# Reading an antibody interface on a bacterial cytochrome c

We start with an antibody Fv, a paired VH and VL, sitting against a cytochrome c from a Verrucomicrobiota bacterium.

The target, possibly one domain of the full protein: MMLRWQVTESVLLMALILGSCSKPREDSASTAGEPTTHAGETIFQTRCFVCHGREGQGNGPASTGLGAPVRDLTSPSWQDSASDETIRSVIRNGAQAVGGSAAMTPNRDLSDGQVESLVRYIRTLRRR

The starting design: VH: DVQLQESGPGLVKPSQSLSLTCSVTGYSISGHYPWNWIRQFPGNKLEWMGYIFSGGFTGYNPSLKNRVSITRDTSKNQFFLKLNSVTAEDTARYYCTREFGISGYWGQGTLVTVSA VL: DIVMTQSQKFMSTSVGDRVSITCKASQNVKKFVAWYQQKPGQSPKLLIYSASNRFTGVPDRFTGSGSGTDFTLTINNMKSEDLADYFCQQQRDVPYTFGAGTKLELK

The two are predicted to dock like this:
């Protein structure tokens, strides 16, 4: 069941330990039997990739204009040290709330389920 | 619902600048999505021109590098295309879109003819 | 620049058919390909992103497949309203290049 959920608003403040851009929109409509990771992938590939890159390497097309390096989400050391709770908080509240860059702004328009799906998708980006 | 509408002169003389406006309703352009310009030439070829993103960051197609600029006015919820030194080869229908690389929302497009 | 090649400029089809439109990338673009539909006098409309994900509101008779360099848009049970131009676009690397399009025509 798709929940009707409005898109929205922005706050211009930023991410994480070191600069990044955000954000998501809501949903993709299509489901093909991969319910939760699919929603997170859709959010990532519609808004987060602009800074983080298609594969999360911190090499997105806007990454060079931020004045600070963008987090490489594929890094095993970062993946292993970052808790799911920290990732959820940075997604919802922006990175400045945890001492990171104001370039990664809050994504308060995302539902709890969307944030969880995005966290799960981010975990799939880990390089081995 | 997000709607985009292009506006601007339909005829531009060679060597001058083409200037277009995209007016956006239903979502703030200072929000979380890139805002793009894409053009379609006679013969239907599509070309991504560039974007403006949260914080005013821009990125451009290298083939247009020194000629294109994209700016915005968040108080009017508008973003703009400027293309300098135009030739007849810049004759195209110009679209504004939301969502970088995943352009789910498109304006109607505006035809710009470059002719003496 | 990554070249996206749609080798079939035109395809003849009939209502009810299964139609497959192909697109080949000159370099590995992984899954980062979108498909668009455009009817005369209209703007392009996003159908598929990330190779296989349908955009909101797109009927499930449209499916996308492929990765790497070879991509396919399939229309099952073709309807008269599906007669249009179809474009692929790679979305991996700037500039985000489009194929030249495939026009679907009625037999």
């Amino acid at each position: 069941m798709m929940l009707r959920w409005q898109v929205t608003e922005s706050v211009l403040l930023m991410a994480l330990i070191l600069g990044s851009c955000s954000k998501p929109r809501e949903d993709s409509a299509s489901t093909a039997g991969e319910p939760t990771t699919h929603a997170g992938e859709t959010i990532f590939q519609t808004r987060c990739f602009v800074c983080h890159g298609r594969e999360g390497q911190g090499n997105g097309p806007a990454s060079t204009g931020l004045g600070a390096p963008v987090r490489d989400l594929t890094s095993p050391s970062w993946q292993d040290s970052a808790s799911d709770e920290t990732i959820r908080s940075v997604i919802r509240n922006g990175a400045q709330a945890v001492g990171g860059s104001a370039a990664m702004t809050p994504n308060r328009d995302l539902s709890d389920g969307q944030v969880e799906s995005l966290v799960r998708y981010i975990r799939t980006l880990r390089r081995r | 619902d997000v709607q985009l509408q292009e506006s601007g002169p339909g005829l531009v003389k060679p060597s001058q600048s083409l200037s277009l406006t995209c007016s956006v309703t239903g979502y703030s352009i200072s929000g979380h999505y890139p805002w793009n310009w894409i053009r379609q030439f006679p013969g239907n070829k599509l070309e991504w021109m560039g974007y403006i993103f949260s914080g005013g960051f821009t990125g451009y197609n290298p083939s247009l590098k020194n000629r294109v600029s994209i700016t915005r006015d968040t108080s009017k919820n508008q973003f703009f295309l400027k293309l300098n030194s135009v030739t007849a080869e810049d004759t195209a229908r110009y679209y504004c879109t939301r969502e970088f690389g995943i352009s789910g929302y498109w304006g109607q497009g505006t035809l710009v003819t470059v002719s003496a | 620049d990554i070249v996206m090649t749609q080798s079939q400029k035109f395809m003849s089809t009939s209502v009810g058919d299964r139609v497959s439109i192909t697109c080949k990338a000159s370099q590995n673009v992984k899954k980062f390909v979108a498909w668009y539909q455009q009817k005369p006098g209209q703007s392009p409309k996003l159908l598929i992103y990330s190779a296989s994900n349908r955009f909101t509101g797109v009927p499930d008779r449209f499916t996308g497949s492929g990765s790497g360099t070879d991509f396919t848009l399939t229309i099952n049970n073709m309807k008269s309203e599906d007669l249009a131009d179809y474009f692929c676009q790679q979305q991996r690397d700037v500039p985000y290049t489009f194929g030249a399009g495939t026009k679907l025509e009625l037999k």

The structures and changes in binding we discuss are all predictions, and none is a measurement. Numbering runs sequentially along each chain. Binder residues carry a VH or VL label, and unlabelled residues are the target's.

VH H32, VH Y33 and VH P34 cover T46, R47 and V50, while CDR-H2 reaches P61, G65 and L66. CDR-H3 rests on Q45, T46 and F49. VL meets a more charged surface, including E41, R54 and E55. We compare each mutant with the current lead, which for now is this design.

## 1. VH H32->N + VH F100->G + VL Q91->Y

VH H32 packs against R47 and hydrogen-bonds to the P106 backbone. VH F100, in CDR-H3, lies against F49, and the backbone of VL Q91, in CDR-L3, hydrogen-bonds to R54.

In the presence of these mutations, predicted binding appears diminished. The mutant cannot be placed reliably on the target. Losing the ring against F49 is a plausible cause, but we cannot separate it from the other changes.

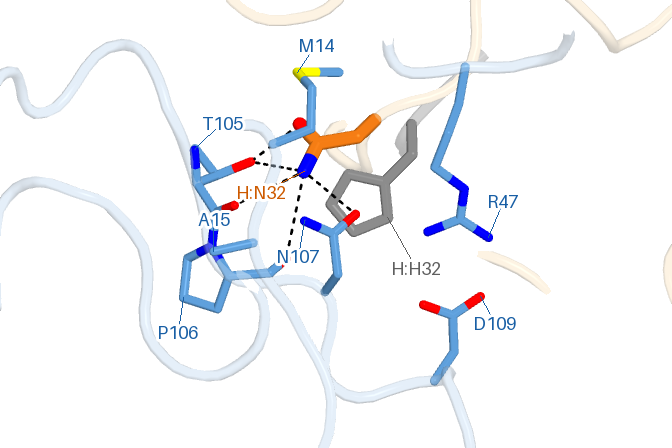
VH H32->N near R47, T105 and P106, with the old side chain gray, the new one orange and target residues blue. The close-ups each come from a single predicted structure, whose polar contacts are dashed; the description keeps to bonds found in a majority of the models.

## 2. VH F57->Y + VL F32->R + VL F55->T

VH F57, in CDR-H2, covers G65 and L66. VL F32, in CDR-L1, leans on R54 and E55, while VL F55, in CDR-L2, has no lasting contact.

This mutant's modelled grip is much looser than before, and again there is no trustworthy pose. An arginine near R54 might be repelled, though that is only a guess.

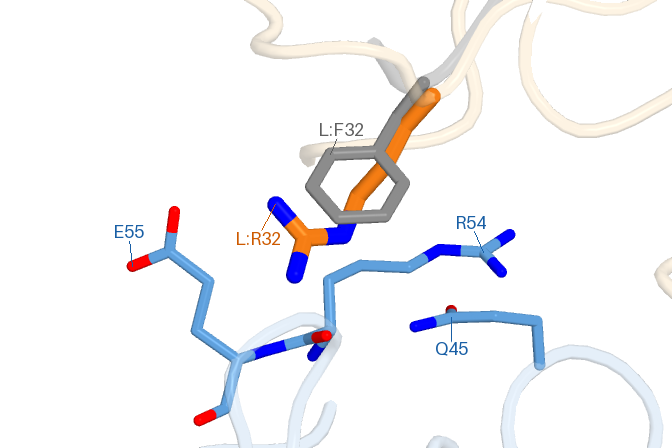
VL F32->R near Q45, R54 and E55, with the mutant laid onto the earlier design's pose.

## 3. VH P34->T

This CDR-H1 proline packs against V50.

Set against the target, the mutant shows essentially no change in predicted affinity. Threonine only grazes V50 and the binder shifts, so this particular contact seems dispensable. We keep the proline.

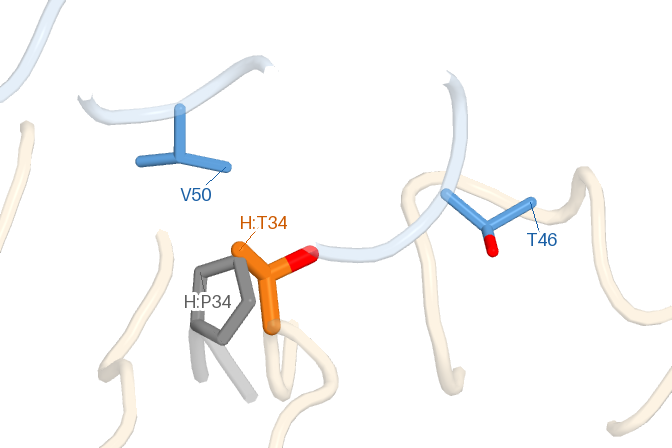
VH P34->T beside T46 and V50.

## 4. VH S30->A + VH Y51->F + VL F32->S

VH S30, in CDR-H1, has no regular partner. VH Y51, in CDR-H2, hydrogen-bonds to the P61 backbone, and VL F32 rests on R54 and E55.

What happens to computed binding is that it stays about where it was. VH A30 remains unengaged, VH F51 packs against V50 and P61, and VL S32 just brushes R54. In the shifted pose, VL R92 forms a salt bridge with E55. Gains and losses may cancel, and the starting design remains the current lead.

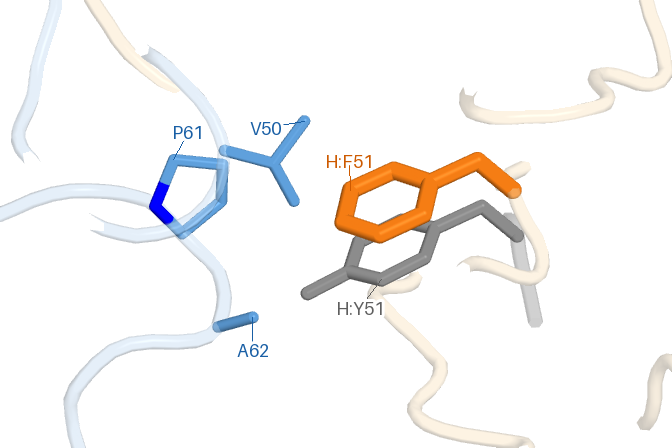
VH Y51->F beside V50, P61 and A62.

## 5. VL T56->I

This CDR-L2 threonine makes no consistent contact with the target.

The mutation yields a binder predicted to be roughly equivalent to the current lead. Isoleucine finds no partner either. As the pose moves, VL R92 pairs with E55 and VL V94 meets P61, while VL F32 leaves E55. Contacts can evidently rearrange without a net benefit, and we leave this mutation behind.

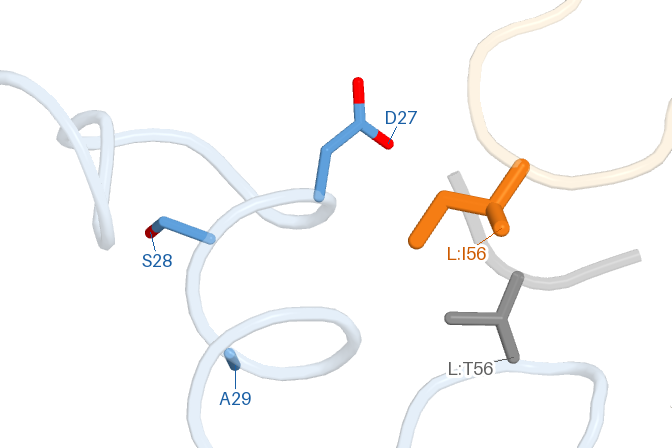
VL T56->I near D27, S28 and A29.

## 6. VL N53->Y

Also in CDR-L2, this asparagine only just reaches E41.

With tyrosine here, predicted binding appears enhanced, and the mutant becomes the current lead. The ring packs against H38 and E41, and the residue hydrogen-bonds to E41, although VL F32 slips off E55 as the pose adjusts. A single mutation lets us assign credit: the larger side chain probably spans a gap that asparagine leaves open.

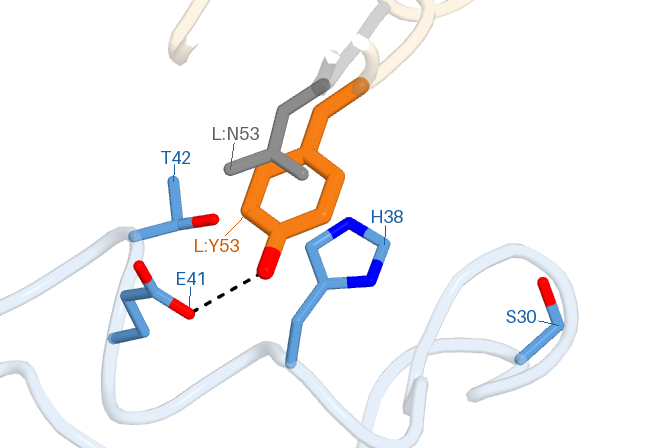
VL N53->Y with H38, E41 and T42.

## 7. VH Y51->F + VH F57->I + VL Q91->D

In the current lead, VH Y51 skims V50, P61 and A62, and VH F57 rests on L66. VL Q91 holds R54 through a backbone hydrogen bond.

The mutant's predicted grip is tighter than before, so we carry all three mutations forward. VH F51 now packs against V50, P61 and A62, and VH I57 against A62 and L66. VL D91 keeps the backbone bond and adds a salt bridge to R54, while the shift costs the framework residue VL Y49 its hold on T42. Nonpolar packing and charge pairing could both contribute, but neither is tested alone.

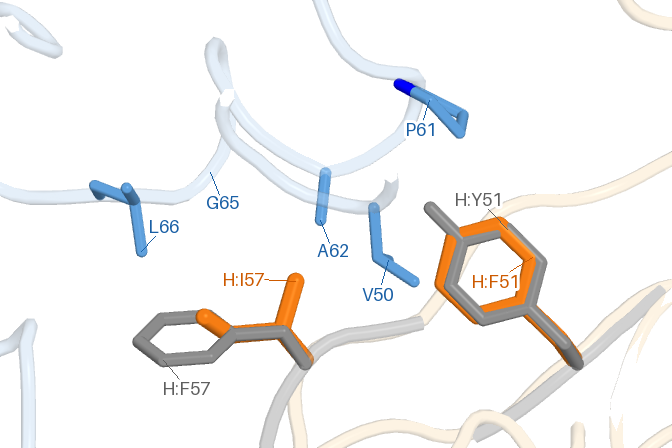
VH Y51->F + VH F57->I with V50, P61, A62 and L66, the old binder laid onto the new pose.

## 8. VH S30->D + VH F53->M + VL K30->Y

VH S30 is still unengaged. VH F53, in CDR-H2, covers V50 and C51, and VL K30, in CDR-L1, packs against E55 and forms a salt bridge with it.

For this mutant we find a large loss in predicted affinity. VH D30 finds no partner, VH M53 keeps only V50, and VL Y30 hardly reaches E55. The binder moves, and VL Y53 lets go of E41. Losing the lysine's charge is a likely contributor, though the mutations come as a group.

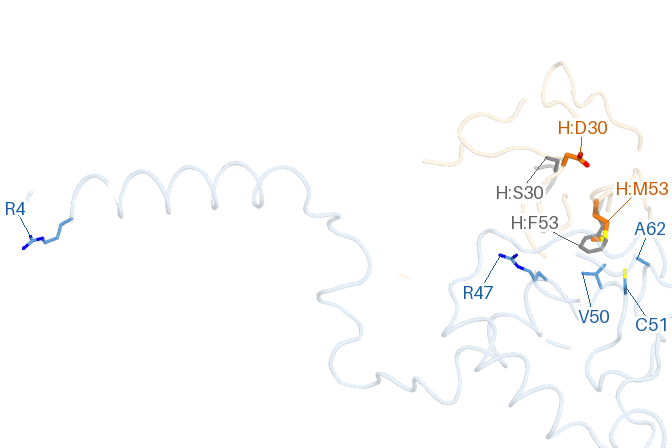
VH F53->M + VH S30->D near R47, V50 and C51.

## 9. VH S30->H + VL T56->A

VH S30 has no stable contact, while VL T56 now lies against R25.

Computed binding stays put, more or less, and so does the current lead. Neither new residue engages the target, but a shift returns VL Y49 to T42, hydrogen bond included. These two mutated positions seem peripheral.

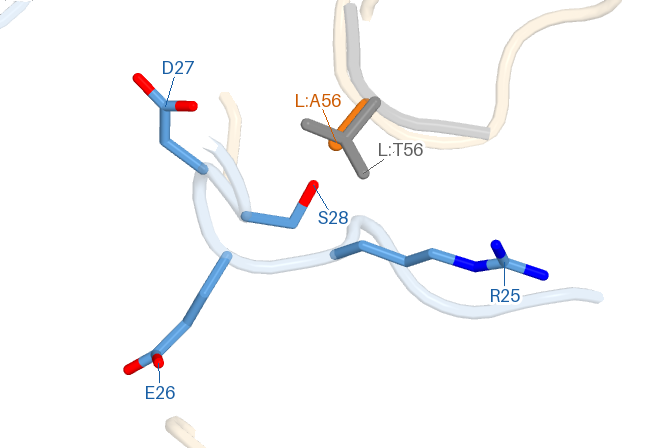
VL T56->A near R25, E26 and D27, with the old binder laid onto the new pose.

## 10. VH G104->P + VL Y53->W

VH G104, in CDR-H3, makes no steady contact. VL Y53 packs against H38 and E41 and hydrogen-bonds to the latter.

Together these yield a binder expected to be about equal to the current lead, which we keep. The proline is unengaged. In a shifted pose, tryptophan gives up E41 but packs against E34 and H38, suggesting that a ring against H38 matters more than the particular hydrogen bond.

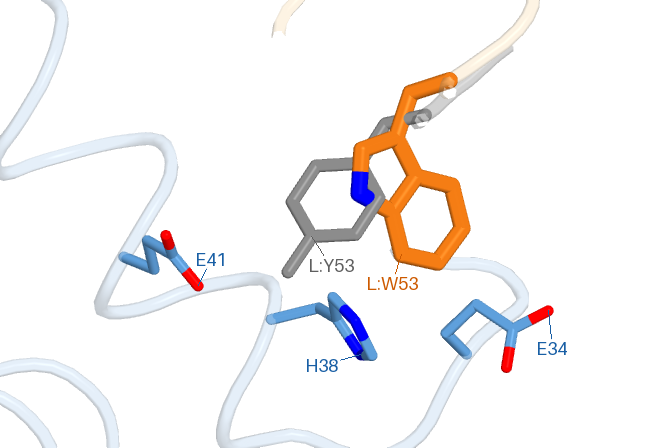
VL Y53->W beside E34, H38 and E41.

## 11. VH E99->L + VL F55->H

VH E99, in CDR-H3, packs against T46, and VL F55 now touches R25.

In the presence of this pair, predicted binding appears greatly enhanced, and we have a new current lead. Yet leucine only grazes T46, and histidine has no lasting contact. As the binder moves, VH I102 gains packing against T42 and a backbone hydrogen bond to T46, while VL Y53 stops packing against E41.

Perhaps removing a charge from the interface lets CDR-H3 settle. The mutated residues' own contacts do not explain the gain, and we cannot apportion it between them.

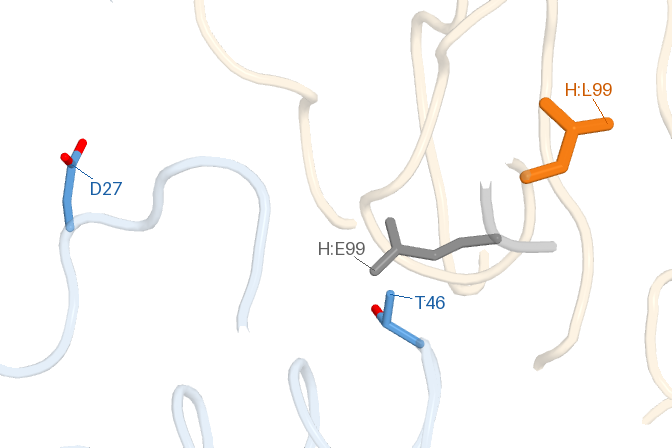
VH E99->L near D27 and T46.

## 12. VH R98->Y + VL Y53->T

VH R98, at the base of CDR-H3, has no regular target partner. VL Y53 rests on H38 and hydrogen-bonds to E41.

The modelled grip is far looser than before. Neither replacement engages the target, and the pose changes: VH H32 loses its packing on T105, and VH I102 its bond to T46. Threonine is probably too short to reach H38, but replacing the arginine may also disturb the loop.

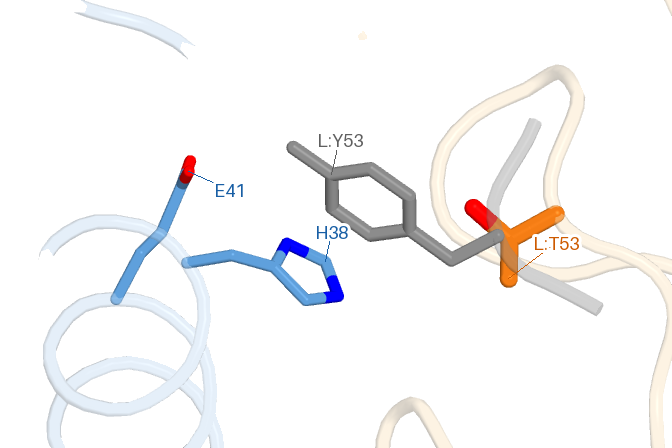
VL Y53->T near H38 and E41.

## 13. VL F32->G

This phenylalanine now lies against Q45 and R54.

Here the prediction is a loss in affinity. Glycine holds neither residue. The pose shifts so that VH Y33 bonds to D27 and VL Y49 to E34, apparently without making up the difference. The ring's packing probably helps, although serine is tolerated alongside other changes in mutant 4, so glycine's flexibility may also be a cost.

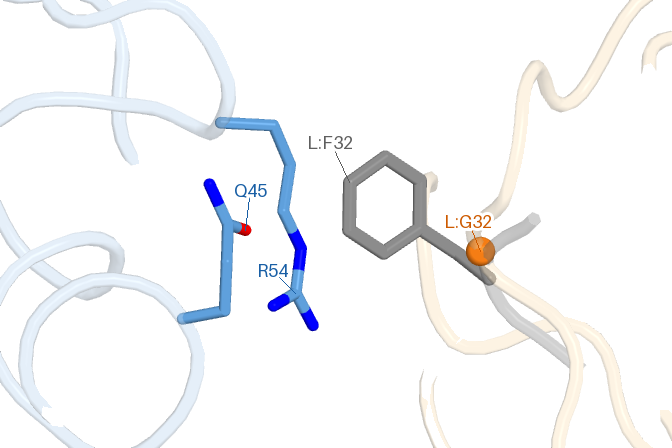
VL F32->G beside Q45 and R54.

## 14. VH F53->I + VH G59->V

Both are in CDR-H2. VH F53 covers V50 and C51, while VH G59 has no persistent contact.

Computed binding goes up, and this mutant becomes the current lead. Isoleucine keeps V50, and valine adds packing against P61 and A62. With the shift, VH F51 leaves P61 and VL Y53 loses its bond to E41. The valine plausibly fills unused space, though we never see it alone. Since isoleucine also gives up C51, losing that contact seems an unlikely explanation for mutant 8.

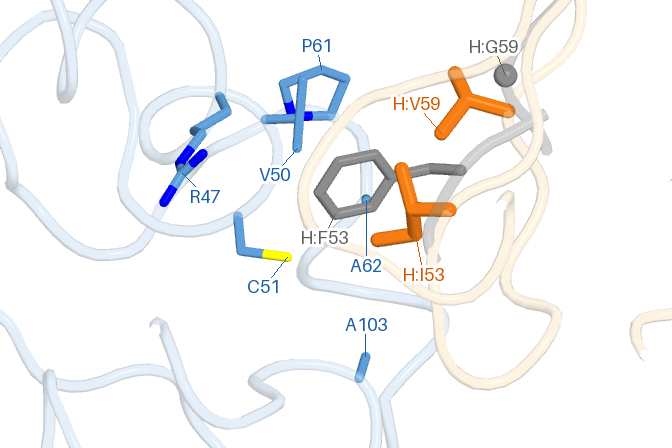
VH F53->I + VH G59->V with V50, C51, P61 and A62.

## 15. VL Y49->D + VL R92->L + VL V94->N

VL Y49 lightly touches T42. In CDR-L3, VL R92 forms a salt bridge with E55, and VL V94 packs against P61.

Applied to this binder, the mutations yield a looser predicted complex, and we drop them. The pose moves and leucine lies against R54, but aspartate and asparagine find no partners. Giving up both a charge pair and a nonpolar contact may account for the decline.

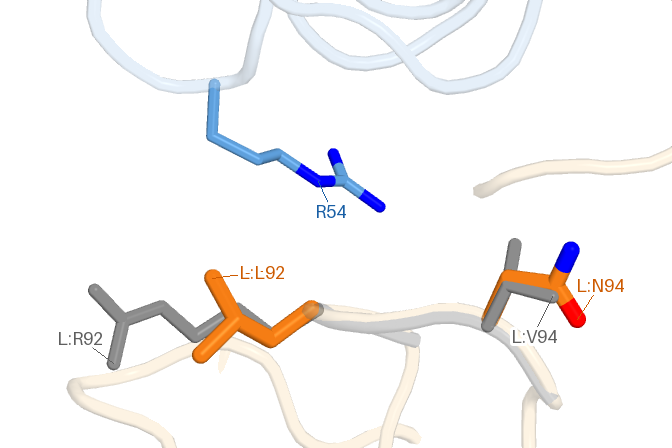
VL R92->L + VL V94->N near R54, with the old binder laid onto the new pose.

## 16. VH G101->D + VH I102->L

In CDR-H3, VH G101 skims Q45 and T46. VH I102 packs against T42, and its backbone hydrogen-bonds to T46.

With these mutations, predicted binding appears diminished. Aspartate just brushes T46, and leucine keeps T42 but lacks the backbone bond. Either substitution might alter the loop shape that this bond requires.

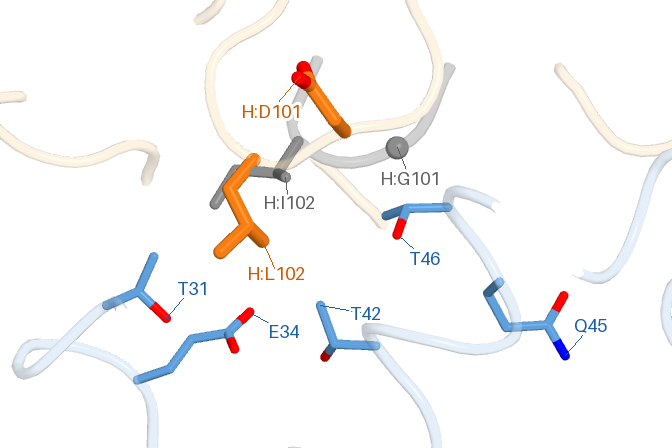
VH I102->L + VH G101->D near T42, Q45 and T46.

## What this target asks of a binder

Our best design is mutant 14, with a confidently modelled interface and much better predicted binding than the start. It carries VH Y51->F + VH F53->I + VH F57->I + VH G59->V + VH E99->L + VL N53->Y + VL F55->H + VL Q91->D.

Its sequence: VH: DVQLQESGPGLVKPSQSLSLTCSVTGYSISGHYPWNWIRQFPGNKLEWMGFIISGGITVYNPSLKNRVSITRDTSKNQFFLKLNSVTAEDTARYYCTRLFGISGYWGQGTLVTVSA VL: DIVMTQSQKFMSTSVGDRVSITCKASQNVKKFVAWYQQKPGQSPKLLIYSASYRHTGVPDRFTGSGSGTDFTLTINNMKSEDLADYFCQQDRDVPYTFGAGTKLELK

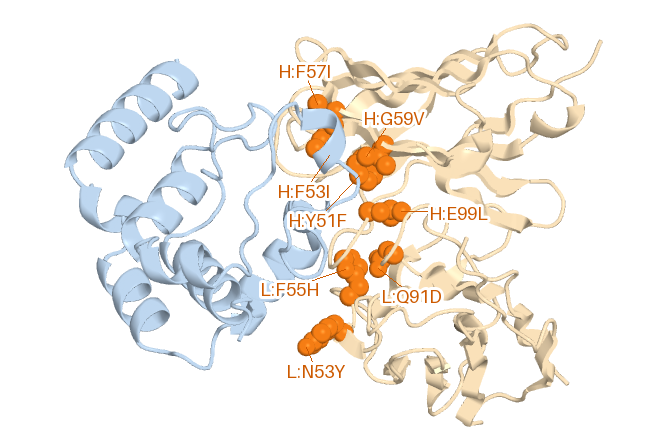
The final complex, with the target pale blue, the binder pale orange and side chains that differ from the start as orange spheres.

The predictions favor nonpolar side chains at VH 51, 53, 57 and 59, covering V50 and the P61 to L66 stretch. They favor aromatic rings at VL 53 against H38 and at VL 32 against Q45 and R54. Around R54 and E55 they favor complementary charges, with VL D91 facing the arginine and VL K30 and VL R92 facing the glutamate.

In CDR-H3, the preferred design pairs VH L99 with VL H55, and keeps VH F100 on F49 and VH I102 on T42 and T46. VH H32 and VH Y33 hold R47 and its surroundings, although the tyrosine is never varied.

What the predictions discourage is removing those rings, neutralizing the partners of E55, or disturbing the CDR-H3 backbone bond to T46. Much of that evidence comes from combined mutations, so it speaks more firmly about patches than about single residues.